The binder covers a surface of DNA polymerase III subunit beta from Hyphomicrobiales where helices, strands and loops meet, mixing hydrophobic side chains with polar and charged ones. Every structure and binding effect described here comes from computation, not experiment.

Target sequence: MTTTSASLKPRSRAEVLDRLRSEADAVKALGVTSLYLFGSALRDEIGPASDVDVFVDYDPQGPFNAFDLVAAKRHLEEQLGVRVDLTTRRGLHPLIRAEVEKTALRVF

Starting design, an 80-residue minibinder: QYESYAFKQDKDSLKLIFYDKKTGNKDHAFYLKMKDDKADGFYPYGDDDHLFKNISAELKGNKVILVNDSTGKEIIFRKQ

A model of the two together, with the target as the first chain:
Amino acid sequence: MTTTSASLKPRSRAEVLDRLRSEADAVKALGVTSLYLFGSALRDEIGPASDVDVFVDYDPQGPFNAFDLVAAKRHLEEQLGVRVDLTTRRGLHPLIRAEVEKTALRVF
Amino acid sequence: QYESYAFKQDKDSLKLIFYDKKTGNKDHAFYLKMKDDKADGFYPYGDDDHLFKNISAELKGNKVILVNDSTGKEIIFRKQ
Repeated sequence: MTTTSASLKPRSRAEVLDRLRSEADAVKALGVTSLYLFGSALRDEIGPASDVDVFVDYDPQGPFNAFDLVAAKRHLEEQLGVRVDLTTRRGLHPLIRAEVEKTALRVF
Repeated sequence: QYESYAFKQDKDSLKLIFYDKKTGNKDHAFYLKMKDDKADGFYPYGDDDHLFKNISAELKGNKVILVNDSTGKEIIFRKQ
């Protein structure tokens, strides 16, 4: 069994935010224009199996596509040491989108 | 570590599955509609149809080959 980066797992909303902010340049380089935190991490309910839920904006006139979304997700998971559920604003389920947009915390 | 990519076919629709490279657990799924073994359209990821621009897909036997047309990168999904 190989030891993972799980020992660096974020333990609070503040730590999640700091790590996400630290990755802003790398994520913007993939074509993301803004990133928002929502879900359990926003509510400071981070457990051992919790995902970090984020949604992003991107320039629809630019080259950003699903390949870049996957790359951004993988990058954040490597740097944060936890699973990241990354979607786009328009990728949010329609039934929850308005509430998520109202309550999400803008990271950058 | 490595990523595993799989697809499941339901008539002319395909579910493309990305597995977590560390655990192999399902991570994401995209849906596409096929015509004549090529992508005829991508189901919206939510309502975000821009996410699939410059992406093409082809079904060849037990494989789906997804191509980022902007970069030439490929992802190969194998029948589950």

Each mutant is made from the working design, the best so far, and compared with it. All mutations are in the binder.

## Mutant 1: D27Q and F30H

What happens when D27Q and F30H change two residues on the binder's third strand?

Prediction: The mutant binds worse and is set aside. Binder D27 forms salt bridges with target K73 and R83, which neutral glutamine cannot do. Binder F30 rests against target A66, a contact the more polar histidine loses. Either loss could matter.

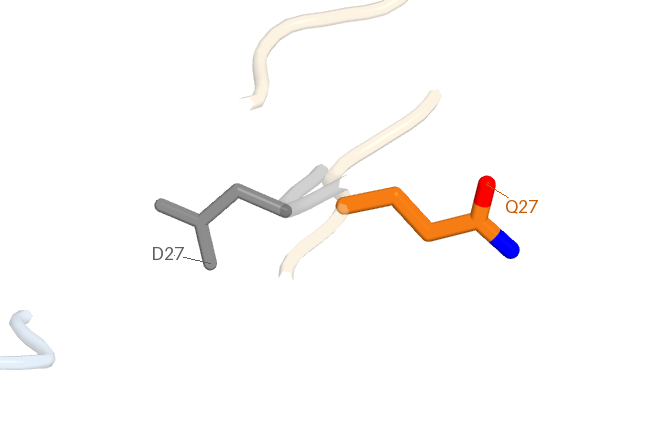
D27Q, with the old side chain in gray overlaid on the new pose and the new one in orange; target residues, blue in close-ups, are too distant to appear here. The close-ups each come from a single predicted structure, whose polar contacts are dashed; the description keeps to bonds found in a majority of the models.

## Mutant 2: K22E and L51I

How does the binder fare with the loop mutations K22E and L51I?

Prediction: It is superior by the score and becomes the working design. Neither residue at binder position 22 touches the target steadily. Binder L51 lies against target Y58, F64, N65, A66 and L69; isoleucine keeps Y58, N65 and a backbone hydrogen bond to A66. This reduced packing does not explain the gain.

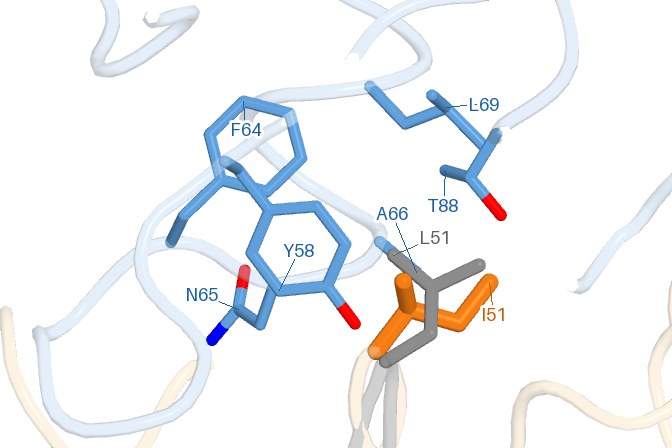
L51I among target Y58, F64, N65, A66, L69 and T88.

## Mutant 3: F30A and D48N

What follows from F30A on a strand and D48N in a loop?

Prediction: Binding is far worse, so the working design stays. Alanine loses binder F30's packing against target A66 and V70. Binder D48 hydrogen-bonds to target Y58 and T88 and to the backbone of R90, whereas asparagine only grazes R90. The pose shifts, and binder D49 takes over the bonds to Y58 and T88, suggesting that this spot favors a carboxylate.

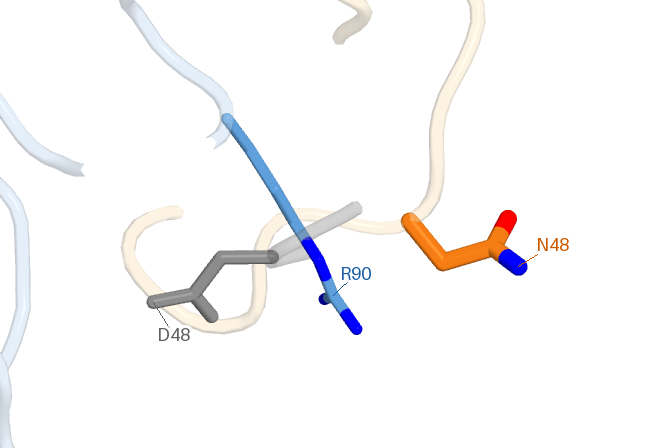
D48N near target R90, with the old binder overlaid on the new pose.

## Mutant 4: G46S and D48E

What do G46S and D48E do to the same loop?

Prediction: This mutant is far inferior by the score and is dropped. Binder position 46 makes only glancing contact either way. E48 gains a salt bridge with target R90 but cedes target Y58 and T88 to binder D49, while binder Y45 leaves target L69 and T87. Glutamate keeps the charge, but its extra length probably fits poorly.

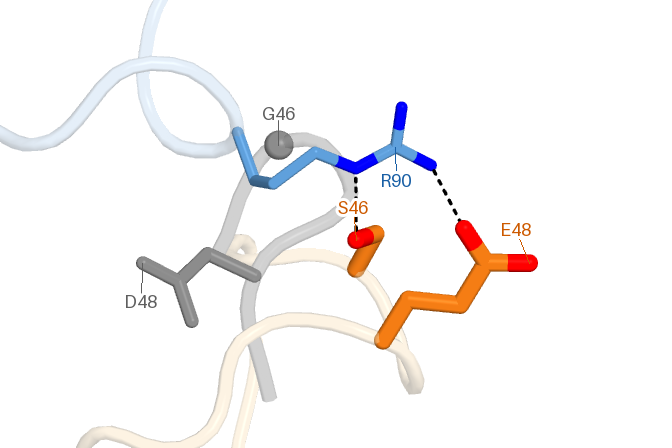
D48E and G46S near target R90, with the old binder overlaid.

## Mutant 5: Y45P and D47I

How does the loop respond to Y45P with D47I?

Prediction: The pair binds far worse and is not kept. Binder Y45 lies against target L69, T87 and G91 and hydrogen-bonds to T87. Binder D47 bonds to the backbone of target R90 and forms a salt bridge with R97. Neither replacement holds a steady contact, as might be expected after removing a ring, a hydroxyl and a charge.

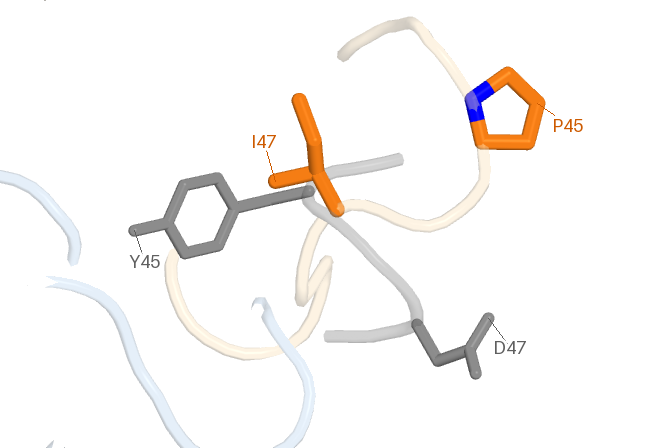
Y45P and D47I, with the old binder overlaid and no target residue close enough to draw.

## Mutant 6: Y45M and I55W

What about Y45M together with I55W on the fifth strand?

Prediction: The score puts this mutant far below the working design, which stays. Methionine lacks binder Y45's ring and hydroxyl, and tryptophan may crowd the place where binder I55 meets target N65, A66 and F67. No reliable pose emerges, so these reasons are tentative.

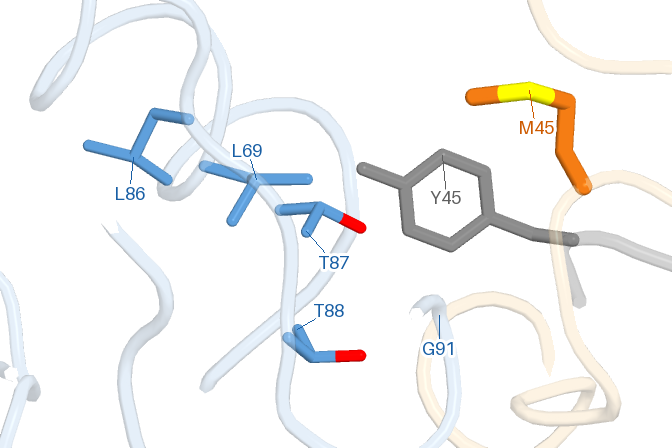
Y45M with target L69, L86, T87, T88 and G91.

## Mutant 7: D27E and L66E

What is the effect of placing glutamate on two strands, through D27E and L66E?

Prediction: Binding is far worse, and both are discarded. D27E lengthens the acid that pairs with target K73 and R83. L66E puts a charge where leucine meets target F67, plausibly a poor match for an aromatic face. The pose is too uncertain to assign new contacts.

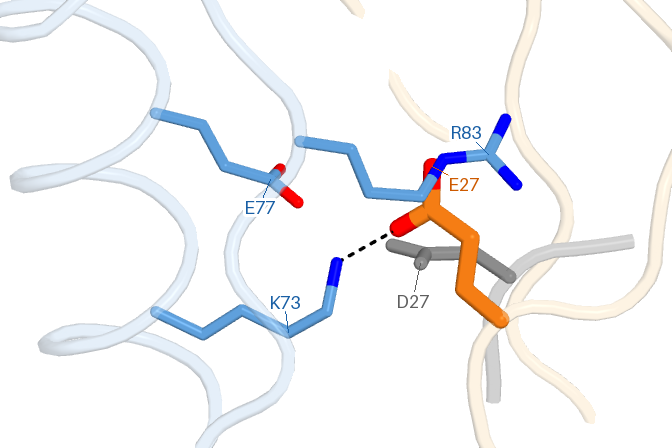
D27E with target K73, E77 and R83.

## Mutant 8: E3A and F18V

How do the smaller side chains of E3A and F18V perform?

Prediction: They bind worse and are left behind. Binder E3 forms a salt bridge with target R74, and binder F18, on the second strand, covers target V70. Both replacements merely brush R74. Binder F30 also loses target A66 and V70, so thinner hydrophobic cover may contribute.

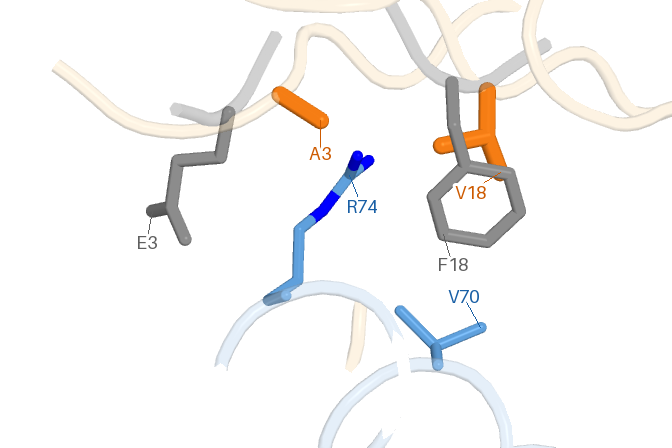
F18V and E3A near target V70 and R74.

## Mutant 9: I51L and I55Y

What happens if I51L restores the original leucine alongside I55Y?

Prediction: The result is inferior by the score, so both isoleucines stay. Binder L51 adds packing against target F64, A66 and T88, while Y55 keeps target N65 and F67 but loses A66. Binder D47 loses its bonds to target R90, and binder Y45 its bond to T87. Extra packing in one place may not repay lost hydrogen bonds elsewhere.

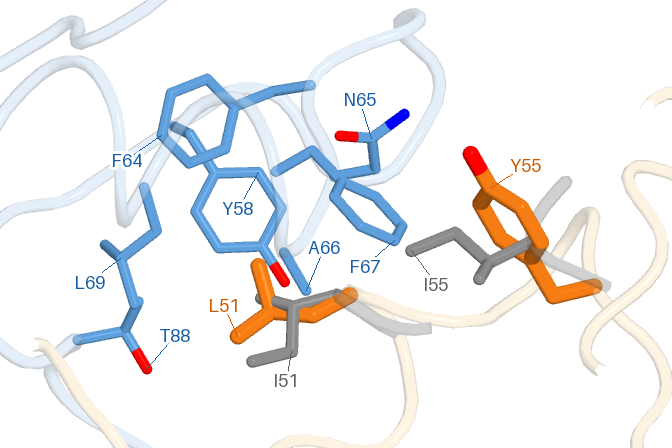
I51L and I55Y with target Y58, F64, N65, A66, F67, L69 and T88.

## Mutant 10: D48S and E74A

Where do D48S and E74A leave the design?

Prediction: It binds far worse, and neither is retained. Binder S48 loses aspartate's bonds to target Y58, T88 and R90, and binder Y45 again leaves target L69 and T87. Binder E74, on the seventh strand, only skims target F67 to begin with, making the short, neutral serine the likelier cause.

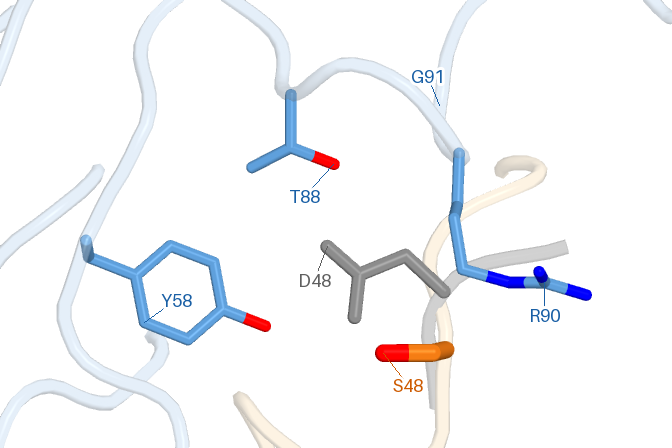
D48S with target Y58, T88, R90 and G91.

## Mutant 11: Y2I and K73R

What comes of Y2I near the binder's N-terminus and K73R on its seventh strand?

Prediction: By the score the mutant is inferior, and it is set aside. Binder position 2 has no steady contact either way, and binder R73 leans on target F67 as lysine does. Binder Y5 even gains a hydrogen bond to target R74. The contacts leave the decline unexplained.

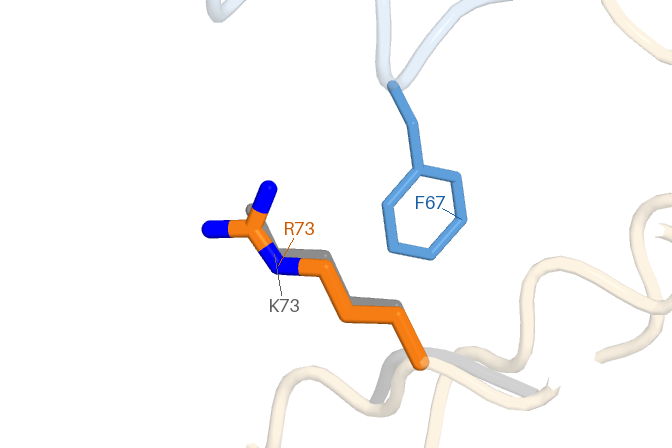
K73R beside target F67.

## Mutant 12: A29K and I75L

How do the strand mutations A29K and I75L compare?

Prediction: This mutant binds better and becomes the working design. Binder position 29 makes no steady contact before or after. Binder L75 meets target F67 as isoleucine does, and binder I51 gains packing against target F64. A snugger hydrophobic fit is possible, but neither mutation can be credited alone.

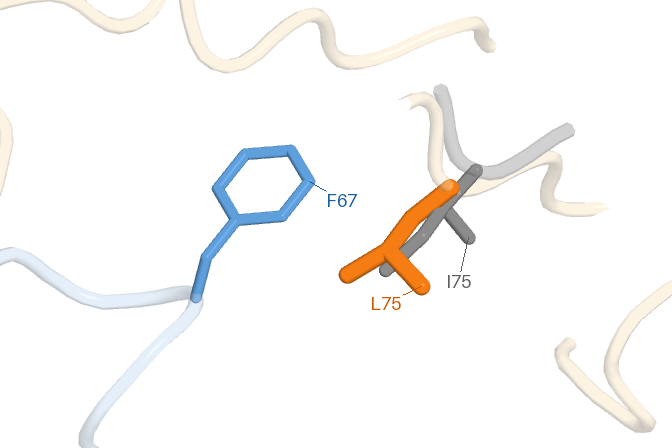
I75L beside target F67.

## Mutant 13: H28K and D47F

What changes with H28K on the third strand and D47F in the loop?

Prediction: Binding is far worse, leaving the working design unchanged. Binder K28 preserves histidine's hydrogen bond to the backbone of target L86. Binder F47 reaches target P94 but gives up aspartate's bonds to R90 and R97. The new hydrophobic contact seems a poor trade for that polar anchor.

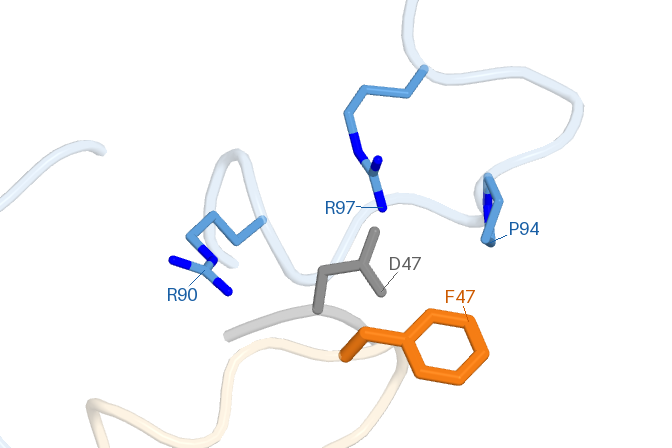
D47F with target R90, P94 and R97.

## Mutant 14: Y2M and H50S

What do the loop mutations Y2M and H50S bring?

Prediction: They score as inferior and are dropped. Binder position 2 still has no steady contact. Binder H50 spans target Y58 and P60, while serine reaches only Y58, and binder Y45 loses target L69. The histidine ring may help seat this loop.

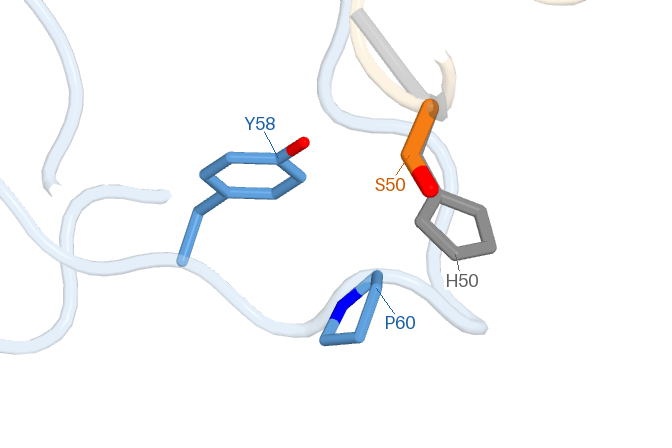
H50S with target Y58 and P60.

## Mutant 15: Y45P and V67T

How does Y45P behave when paired with V67T on the sixth strand?

Prediction: The mutant binds far worse and is discarded. Binder position 67 hardly meets target F67 either way. Proline loses tyrosine's contacts with target L69, T87, T88 and G91, and binder D47 switches its salt bridge from target R97 to R90. This points to the tyrosine as a support for the surrounding loop.

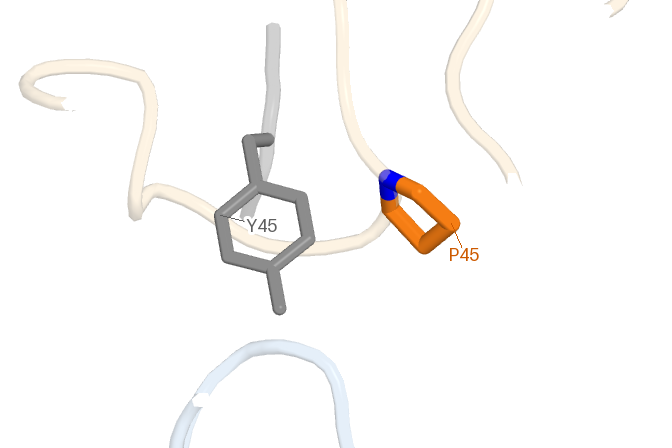
Y45P, with the old binder overlaid and no target residue close enough to draw.

## Mutant 16: D47Y and K53A

What results from D47Y and K53A, both in loops?

Prediction: The design is far inferior by the score and is not kept. Binder Y47 only grazes target R90 and cannot form aspartate's salt bridge with R97. Binder A53 loses the backbone hydrogen bond that K53 makes to target N65. As with isoleucine and phenylalanine, a bulky neutral residue appears ill suited to position 47.

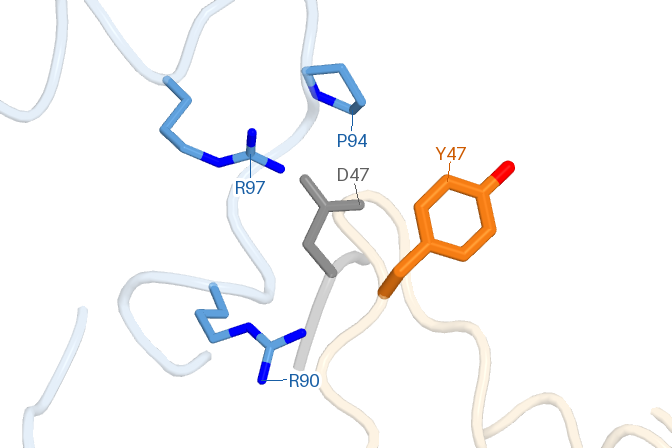
D47Y with target R90, P94 and R97.

## Mutant 17: Y5L and N25K

What is the effect of Y5L and N25K on the first and third strands?

Prediction: Binding is about the same, so the working design stays. Binder position 5 remains marginal near target R74. Where asparagine just brushes target R83, binder K25 gains a salt bridge with target D51 but presses against the like-charged R83. Attraction and repulsion may cancel.

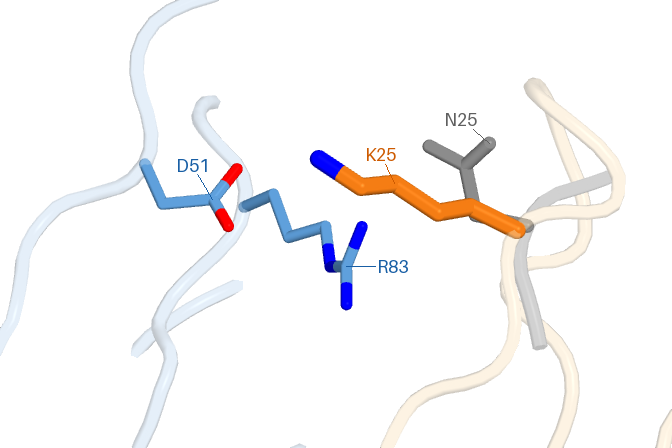
N25K with target D51 and R83, with the old binder overlaid.

## Mutant 18: D48W and E74D

What happens with D48W and E74D?

Prediction: Binding is far worse, and both are discarded. Binder position 74 stays on the fringe of target F67. Binder W48 keeps none of aspartate's contacts with target Y58, T88 and R90, and binder Y45 moves from target L69 toward H93 and P94. The large ring probably cannot fit this polar site.

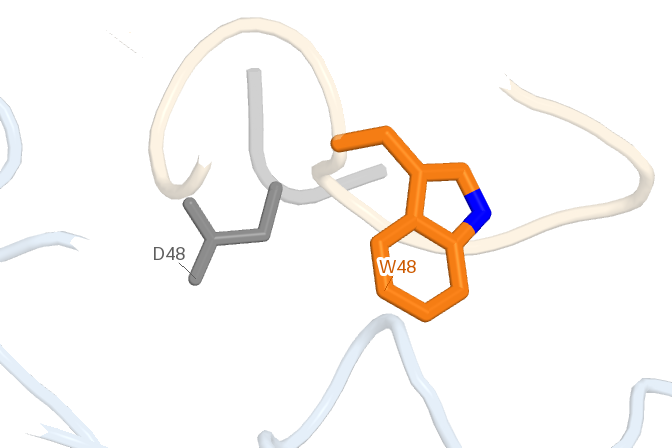
D48W, with the old binder overlaid and no target residue close enough to draw.

## What the target wants

The best design is mutant 12, carrying K22E, L51I, A29K and I75L. It is predicted to bind far better than the start, with a confidently modelled interface.

Final sequence: QYESYAFKQDKDSLKLIFYDKETGNKDHKFYLKMKDDKADGFYPYGDDDHIFKNISAELKGNKVILVNDSTGKELIFRKQ

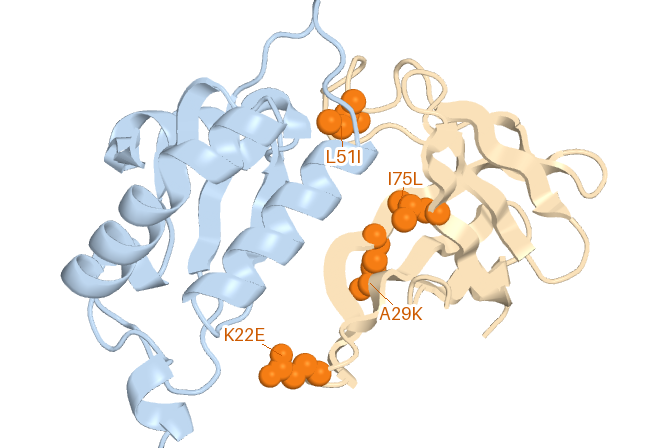
The final complex, with the target pale blue, the binder pale orange and the side chains that differ from the start as orange spheres.

Mutations came in pairs, so individual roles are inferred. The predictions most strongly favor an intact binder loop: Y45 against target L69 and T87, D47 paired with target R97 and the R90 backbone, and D48 bonded to target Y58 and T88. Every mutant altering any of these is predicted to bind far worse, even one that keeps the charge at position 48.

They also favor hydrophobic cover for the target's helical face, with binder F18 and F30 over target A66 and V70, and binder I55, L66 and L75 around target F67. Binder H50 and I51 sit against target Y58, and binder D27 supplies an acid for target K73 and R83.

The predictions argue against replacing the loop's tyrosine or its aspartates at 47 and 48, shrinking the contacting rings and, more tentatively, placing large aromatics at binder position 55 or an acid against target F67.